Researcher: One glutamate stands out at this site, near the end of a target helix, where the starting binder engages both its charge and its backbone. The target is a type II toxin-antitoxin system RelE/ParE family toxin from Micromonosporaceae, and the design is an 81-residue minibinder.

Target sequence: MDIWFGDNETAELCSRAAKLTARWGAAGGMAVGRRLLQIEAAPTVEALLALPGGLRRDATDDTWMINVGNVAVIRFALDDRTSDGAGTVRVLSVSDQPAGRTRR

Starting binder: SKNRGSLYAFFSHFYLFLRNADKNSPAEVKEAKREARIVIDRALRRNPADPELGRLLRAVKKDATPETVRALVEYLKRVEQ

Co-folded model of the target and the binder:
């Protein structure tokens, strides 16, 4: 699925592996980058259920969340959604997991 | 526009992953290459009028290495500025 970013800050953070590495370290940054690859390759939001990270939907604002290891959460909306769950992924944020600050 | 996920961003992350492939299982490396092939096939369909991009994408599809992906990334950096 195609990826768009909801704001410039998120787009800059995800634009280069070095920025993810600066935020979450080498392993954490690579894991976030890897999850973005997986989202781009996936044909539907349902295909993301096979990934680790507990894909879940907030029905109140129609947003989705997926954990990346113990370090980050990717929050996104699905634009132009078809009946089979395809669409355009609009990444709203990539933030630290609420259980604490970044693991090494 | 500037907030669009790009082939440059995708293949930049893939490049770093391949450079660190020894830190991942062989199964995970194989899966990442399979996912890259999906994105390559989509990019080839969407960009039929760019023969240089087509050549670079096919080179990665044939053999996904740091060298082939770096060549693609350098091209994408130049054209997506």
């Amino acid at each position: 699925m195609d990826i768009w970013f909801g704001d410039n800050e998120t787009a800059e953070l995800c634009s280069r592996a070095a920025k993810l590495t600066a935020r979450w370290g080498a392993a954490g940054g690579m894991a976030v980058g890897r999850r973005l690859l997986q989202i781009e390759a996936a044909p539907t939001v349902e295909a993301l259920l096979a990934l680790p990270g507990g894909l879940r939907r907030d029905a109140t604002d129609d947003t989705w969340m997926i954990n990346v290891g113990n370090v980050a959460v990717i929050r996104f909306a699905l634009d132009d959604r078809t009946s089979d769950g395809a669409g355009t992924v609009r990444v709203l944020s990539v933030s630290d997991q609420p259980a604490g600050r970044t693991r090494r | 526009s500037k907030n669009r996920g790009s082939l440059y961003a995708f293949f930049s992350h893939f490049y770093l992953f391949l450079r660190n492939a020894d830190k991942n299982s062989p199964a995970e490396v194989k899966e990442a290459k399979r996912e890259a092939r999906i994105v390559i096939d989509r990019a080839l369909r969407r960009n039929p009028a760019d023969p240089e991009l087509g050549r670079l994408l096919r080179a990665v599809k044939k053999d996904a290495t740091p060298e082939t992906v770096r060549a693609l990334v350098e091209y994408l950096k130049r054209v997506e500025q």

Modeller: That is target Glu40, held by binder Arg42. The binder's first two helices lie against the target around Leu37 and Ala41, while its N-terminal loop pairs with a target strand at Ile3 and Phe5. All structures and binding effects here are computed predictions, not measurements.

Researcher: For binding to the target, is Phe14Tyr/Glu35Ile/Arg46Lys an upgrade or a downgrade?

Modeller: A large predicted downgrade. In the starting design, our baseline, binder Phe14 rests on target Leu37, while Glu35 and Arg46 form salt bridges to target Arg34 and Asp2. The variant cannot be placed reliably, so its contacts offer no explanation.

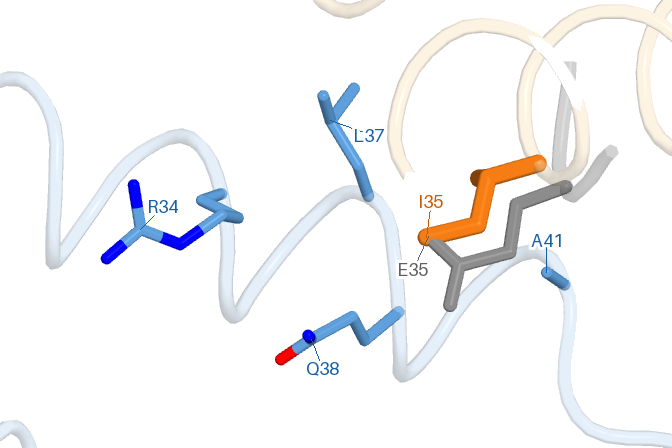
Glu35Ile beside target Arg34, Leu37, Gln38 and Ala41, with the old side chain gray, the new one orange and target residues blue. In every panel, a dashed line is a polar contact in that particular model; the text counts only contacts that most of the models share.

Researcher: Weaker or stronger: the binder with Arg4Val/Ala32Gln?

Modeller: Much weaker, by prediction. Binder Arg4 originally lies against target Trp4, and Ala32 against target Arg34. Valine has less reach and glutamine needs more room, but without a dependable model of this complex, either explanation is a guess.

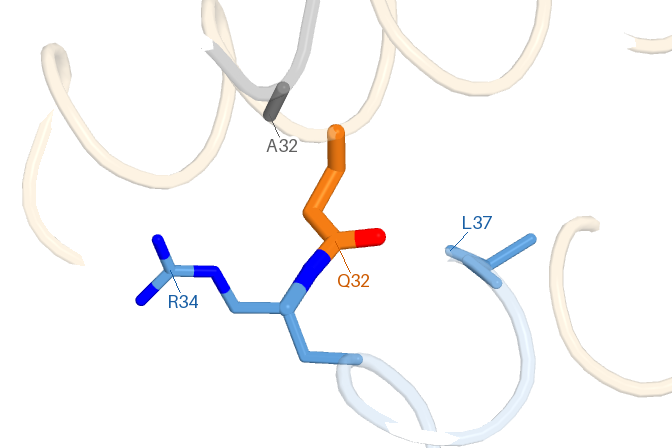
Ala32Gln near target Arg34 and Leu37.

Researcher: Does Lys2Leu/Phe10Arg/Glu35Val leave binding unchanged?

Modeller: No, predicted binding drops sharply. Binder Leu2 trades a glancing contact with target Asn8 for packing on Trp4. Arg10 keeps the phenylalanine's contacts with target Leu37 and Glu40 and adds a salt bridge to the latter. Val35 gives up the bridge to target Arg34, which binder Glu28 takes over. Placing a charge against leucine may cost more than the new bridge repays.

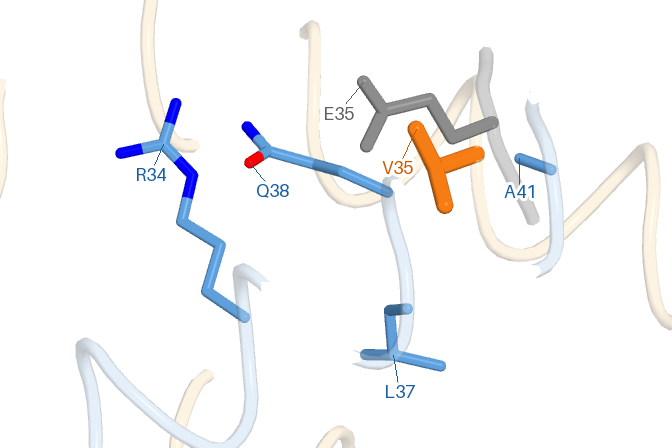
Glu35Val with target Arg34, Leu37, Gln38 and Ala41.

Researcher: Is Arg4Val/Tyr8Leu an upgrade or a downgrade?

Modeller: A steep downgrade in the model. Binder Val4 loses target Trp4, and Leu8, like the tyrosine, only grazes target Arg16. Both backbone-to-backbone hydrogen bonds to the target strand disappear, and binder Ser6 bonds to target Ile3 and Glu40 instead. The loop seems to slip into a poorer arrangement.

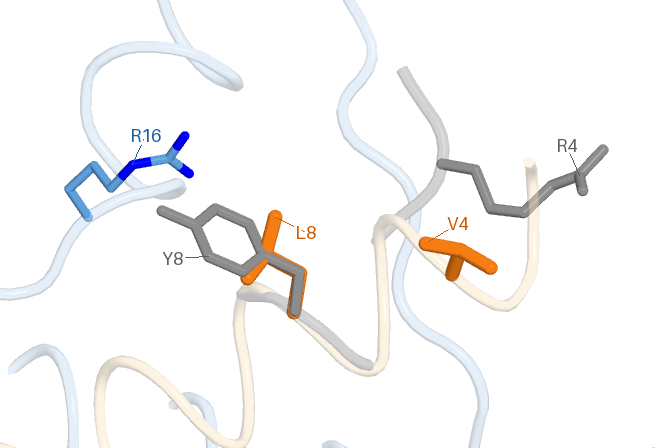
Arg4Val/Tyr8Leu with target Arg16, the old binder laid onto the new pose.

Researcher: Weaker or stronger with Gly5Asn/Glu35Val?

Modeller: Far weaker, as computed. Binder Asn5 loses glycine's backbone hydrogen bond to target Ile3 and merely brushes target Phe5 and Ser15. Val35 reaches target Leu37 but lets go of Arg34 and Gln38. Disturbed strand pairing is a plausible cost, despite a new bridge from binder Arg4 to target Asp2.

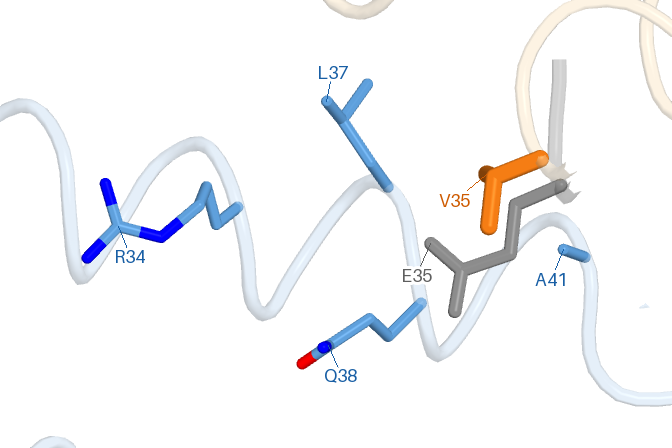
Glu35Val among target Arg34, Leu37, Gln38 and Ala41.

Researcher: Does Asp22Glu/Asn24Glu leave binding unchanged?

Modeller: No, predicted binding goes up, and this becomes the baseline. Binder position 22 still makes no lasting contact, and 24 still skims target Met30. Elsewhere, binder Glu28 gains a salt bridge to target Arg34, while Phe17 leaves target Met30. Any benefit therefore looks indirect.

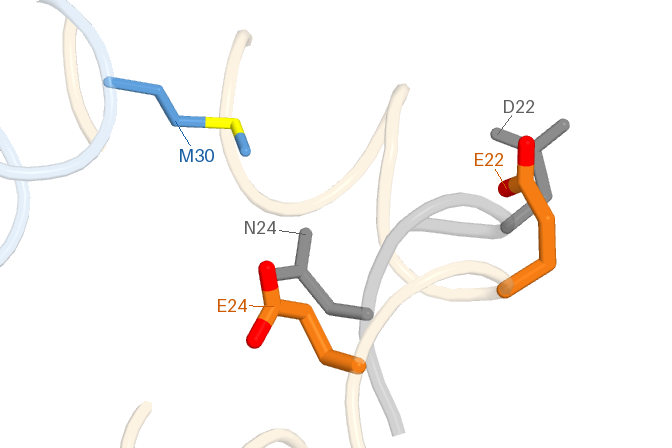
Asp22Glu/Asn24Glu with target Met30.

Researcher: Is Ala9Thr/Leu16Ala/Arg42Glu an upgrade or a downgrade on that baseline?

Modeller: A large predicted downgrade, with no trustworthy placement. In the baseline, binder Ala9 meets target Ser15, Leu16 meets target Met30, and Arg42 bridges to target Asp2 and Glu40. A glutamate would probably repel those acids, though the other mutations may contribute.

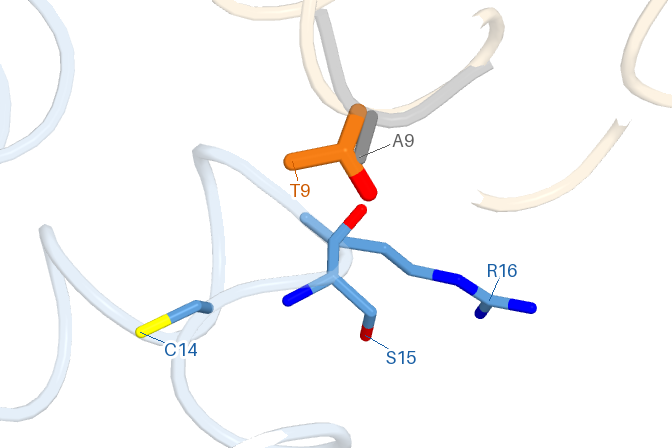
Ala9Thr near target Cys14, Ser15 and Arg16, the variant laid onto the earlier design's pose.

Researcher: Weaker or stronger: the binder with Ser1Gly/Tyr8Thr/Val39Leu?

Modeller: Much weaker is the prediction. Beforehand, binder Ser1 grazes target Trp4, Tyr8 leans on target Arg16, and Val39 fits against target Glu40 and Ala41. Losing the ring or crowding the valine's spot could hurt, but the new pose is too uncertain to tell.

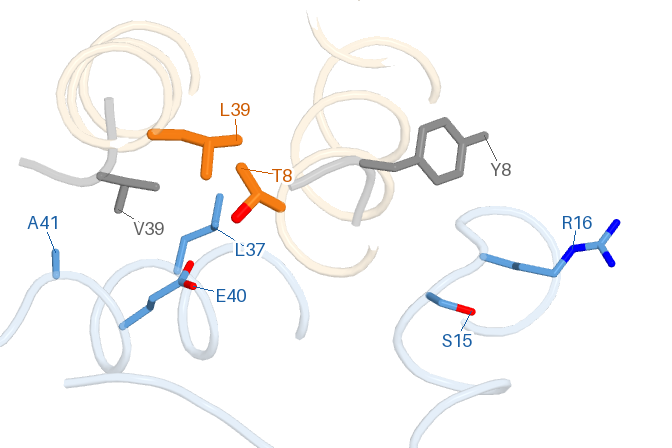
Tyr8Thr/Val39Leu with target Ser15, Arg16, Leu37, Glu40 and Ala41.

Researcher: Does Asn20Arg/Glu24Ala/Arg46Lys leave binding unchanged?

Modeller: No, modelled binding falls a long way. Binder Arg20 retains target Met30 and Lys46 retains the bridge to target Asp2, while Ala24 loses its faint contact. Target Arg34 loses both binder Phe17 and Glu28. Added positive charge may be unwelcome near that arginine, although these contact changes hardly explain so large a drop.

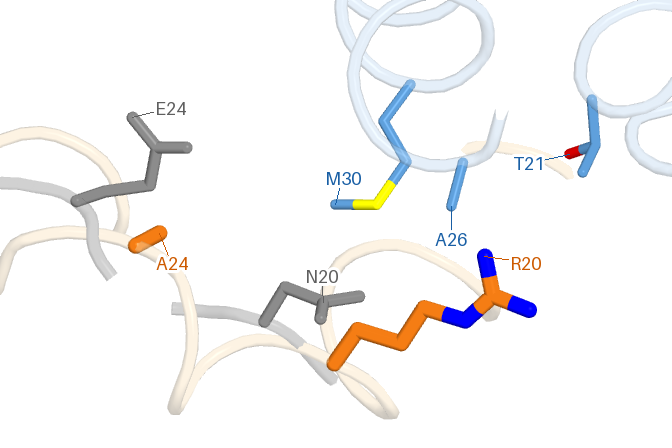
Asn20Arg/Glu24Ala near target Thr21, Ala26 and Met30.

Researcher: Is Ala21Ile/Glu35Trp an upgrade or a downgrade?

Modeller: A large downgrade, as predicted. Binder Trp35 exchanges the salt bridge to target Arg34 for contact with Leu37, keeping Gln38 and Ala41. Binder position 21 has no stable target contact either way. The interface leaves the result unexplained; a bulky, beta-branched isoleucine might disturb the binder's first helix.

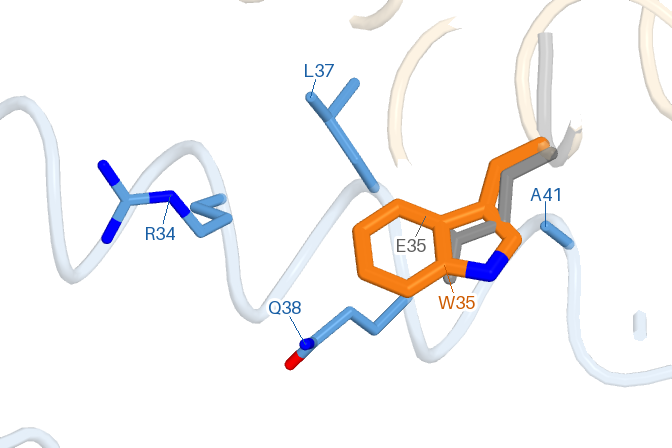
Glu35Trp beside target Arg34, Leu37, Gln38 and Ala41.

Researcher: Weaker or stronger with Glu28Met/Lys77Glu?

Modeller: Weaker, in the model. Neutral Met28 cannot keep the binder's salt bridge to target Arg34, and binder Val39 slips off target Ala41. Position 77, in the binder's fourth helix, has no persistent target contact. The lost bridge may matter here, but neither mutation is isolated.

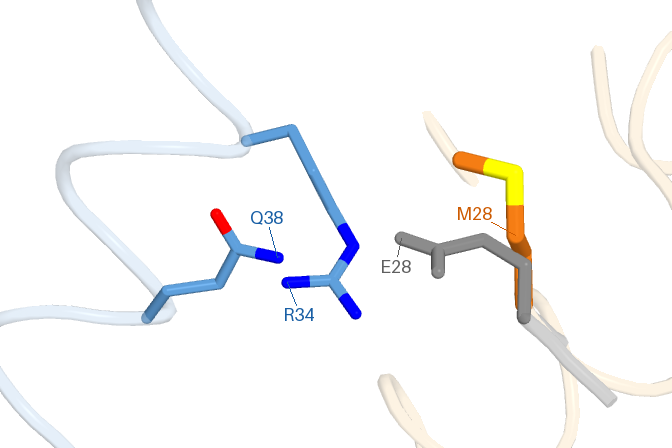
Glu28Met near target Arg34 and Gln38.

Researcher: Does Gly5Phe/Phe14Tyr/Glu35Trp leave binding unchanged?

Modeller: No, predicted binding rises greatly, and all three join the baseline. Binder Phe5 keeps the backbone hydrogen bond to target Ile3 and sets its ring against target Ile3, Phe5, Leu36 and Glu40. Tyr14 stays on target Leu37, and Trp35 covers target Leu37, Gln38 and Ala41. Both salt bridges to target Arg34 go, so they are evidently dispensable here. Filling a largely hydrophobic patch that glycine cannot reach is an appealing explanation, but the gain belongs to the combination.

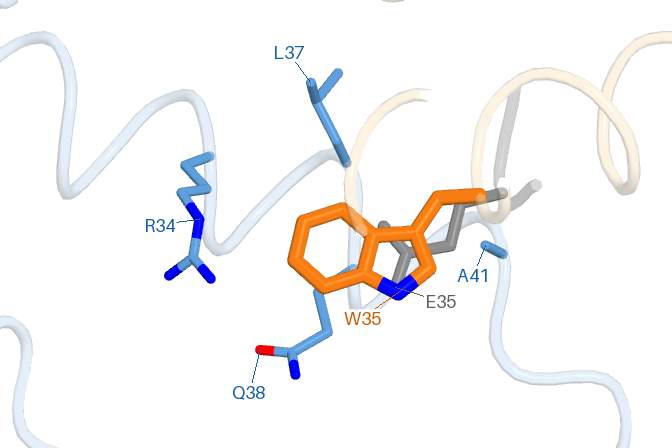
Glu35Trp with target Arg34, Leu37, Gln38 and Ala41.

Researcher: Is Leu16Met/Asn20Leu/Trp35Asn an upgrade or a downgrade?

Modeller: Neither; a predicted sideways move, so the baseline stays. Binder Met16 keeps target Ala17 but leaves Met30, which binder Leu20 still touches. Asn35 retains only target Ala41. Binder Phe17 regains target Met30 and Glu28 again bridges to target Arg34, so either these compensate or the tryptophan adds little.

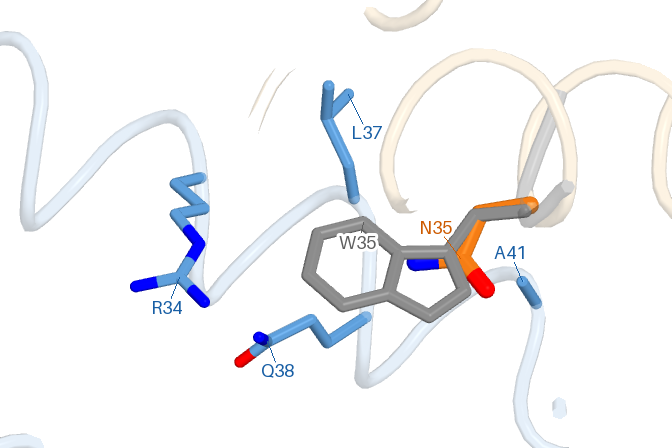
Trp35Asn beside target Arg34, Leu37, Gln38 and Ala41.

Researcher: Weaker or stronger: the binder with Ser1Trp/His13Trp?

Modeller: Far weaker, by prediction. Binder Trp1 makes less contact with target Trp4 than serine does. Trp13 keeps histidine's hydrogen bond to the target Cys14 backbone and its packing on Ala17, Leu20 and Gly33, adding Gly29 and Met30. However, binder Tyr14 loses target Leu37, suggesting that the larger ring pushes the helix out of place.

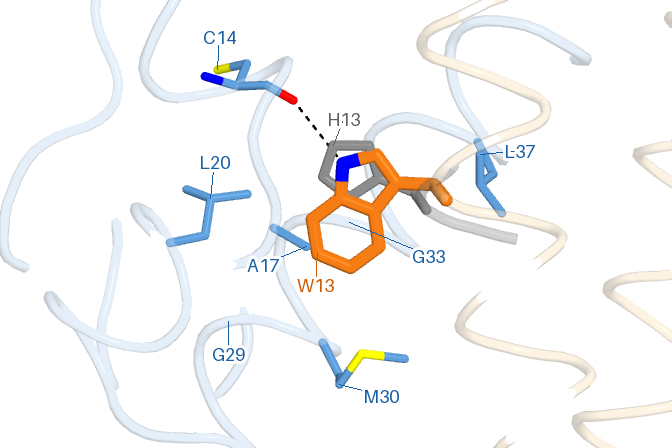
His13Trp among target Cys14, Ala17, Leu20, Gly29, Met30, Gly33 and Leu37.

Researcher: Does Glu24Gln/Trp35Leu leave binding unchanged?

Modeller: Yes, about unchanged as modelled, and the baseline stands. Binder Gln24 only skims target Met30 and Arg34. Leu35 covers target Leu37, Gln38 and Ala41 as tryptophan does, so a smaller hydrophobic side chain seems sufficient.

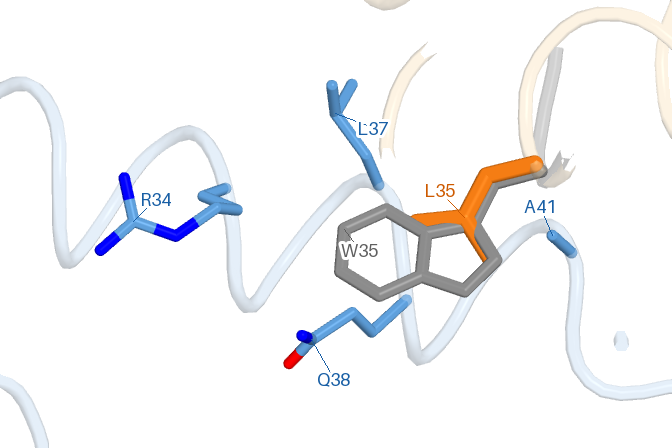
Trp35Leu with target Arg34, Leu37, Gln38 and Ala41.

Researcher: Is Ser1Trp/Arg4Asn/Arg42Gln an upgrade or a downgrade?

Modeller: A severe predicted downgrade, without a reliable pose. In the baseline, binder Ser1 and Arg4 touch target Trp4, Arg4 bridges to target Asp2, and Arg42 holds target Glu40. Shorter, neutral amides cannot form those salt bridges, which probably contributes.

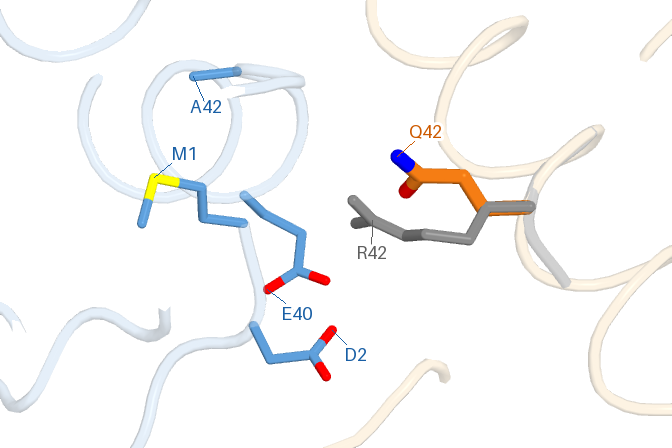
Arg42Gln near target Met1, Asp2, Glu40 and Ala42, the variant laid onto the earlier design's pose.

Researcher: Weaker or stronger with Lys2Tyr/Phe10Arg/Tyr14His?

Modeller: Weaker, as computed. Binder position 2 shifts its light touch from target Asn8 to Trp4. Arg10 again bridges to target Glu40, but His14 scarcely reaches target Leu37. Binder Phe5, Trp35 and Val39 each lose a packing partner, though Phe5 gains target Leu37. New charge pairs seem a poor trade for the original packing.

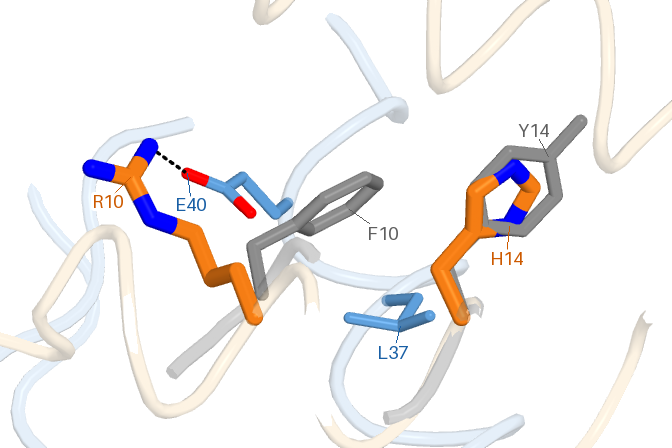
Phe10Arg/Tyr14His beside target Leu37 and Glu40.

Researcher: Does Asn3Phe/Phe10Met/Glu28Gln leave binding unchanged?

Modeller: Yes, predicted binding is about level, and the mutations are not kept. Binder Phe3 preserves the backbone bond to target Phe5 and replaces a hydrogen bond to target Asn8 with packing on Phe5, Asp7 and Asn8. Binder Met10 holds target Leu37 but not Glu40, and Gln28 brushes target Arg34. Binder Phe5 and Tyr14 also shed some packing, so gains and losses may cancel.

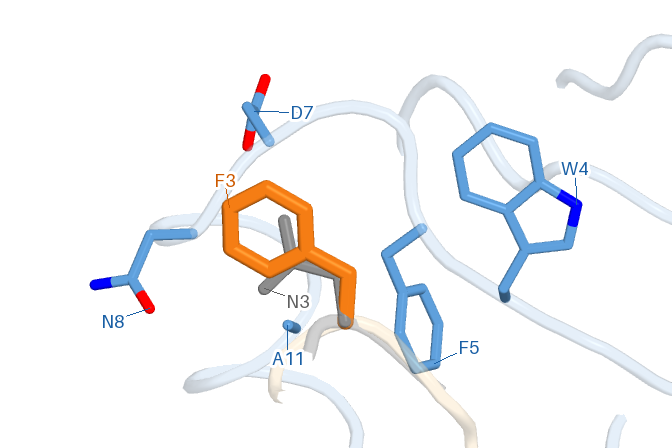
Asn3Phe with target Trp4, Phe5, Asp7, Asn8 and Ala11.

Researcher: Which design is best overall?

Modeller: The one carrying Gly5Phe/Phe14Tyr/Asp22Glu/Asn24Glu/Glu35Trp. It has a confidently modelled interface and is predicted to bind far better than the start.

Final binder: SKNRFSLYAFFSHYYLFLRNAEKESPAEVKEAKRWARIVIDRALRRNPADPELGRLLRAVKKDATPETVRALVEYLKRVEQ

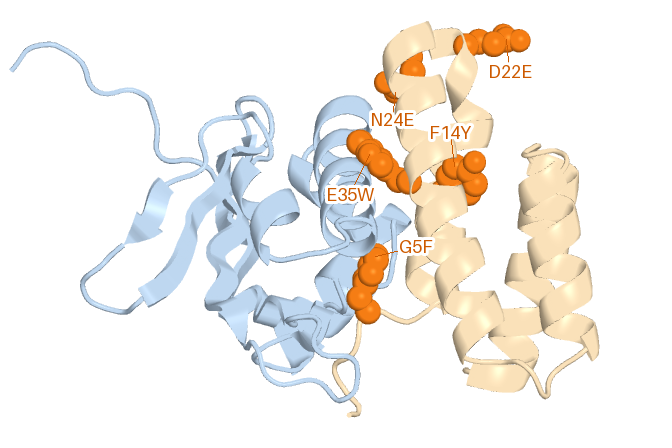
The whole final complex, target pale blue and binder pale orange, with side chains that differ from the start as orange spheres.

Researcher: So what does this target want from a binder?

Modeller: The predictions favor a loop whose positions 3 and 5 pair with the target strand's backbone, with phenylalanine at 5 against the neighboring hydrophobic patch. They favor arginines at binder positions 4, 42 and 46, facing target Asp2 and Glu40. Around target Leu37 and Ala41, they favor a nonpolar residue at binder position 10, an aromatic such as tyrosine at 14, and compact Val39, with His13 bonding to the target Cys14 backbone. Binder position 35 is more forgiving: in the final background, designs with tryptophan, leucine or asparagine fare alike.

The predictions disfavor designs that break the strand pairing, remove those arginines, put a charge at binder position 10 or enlarge 13 to tryptophan. Because every design changes several residues, each preference remains an inference.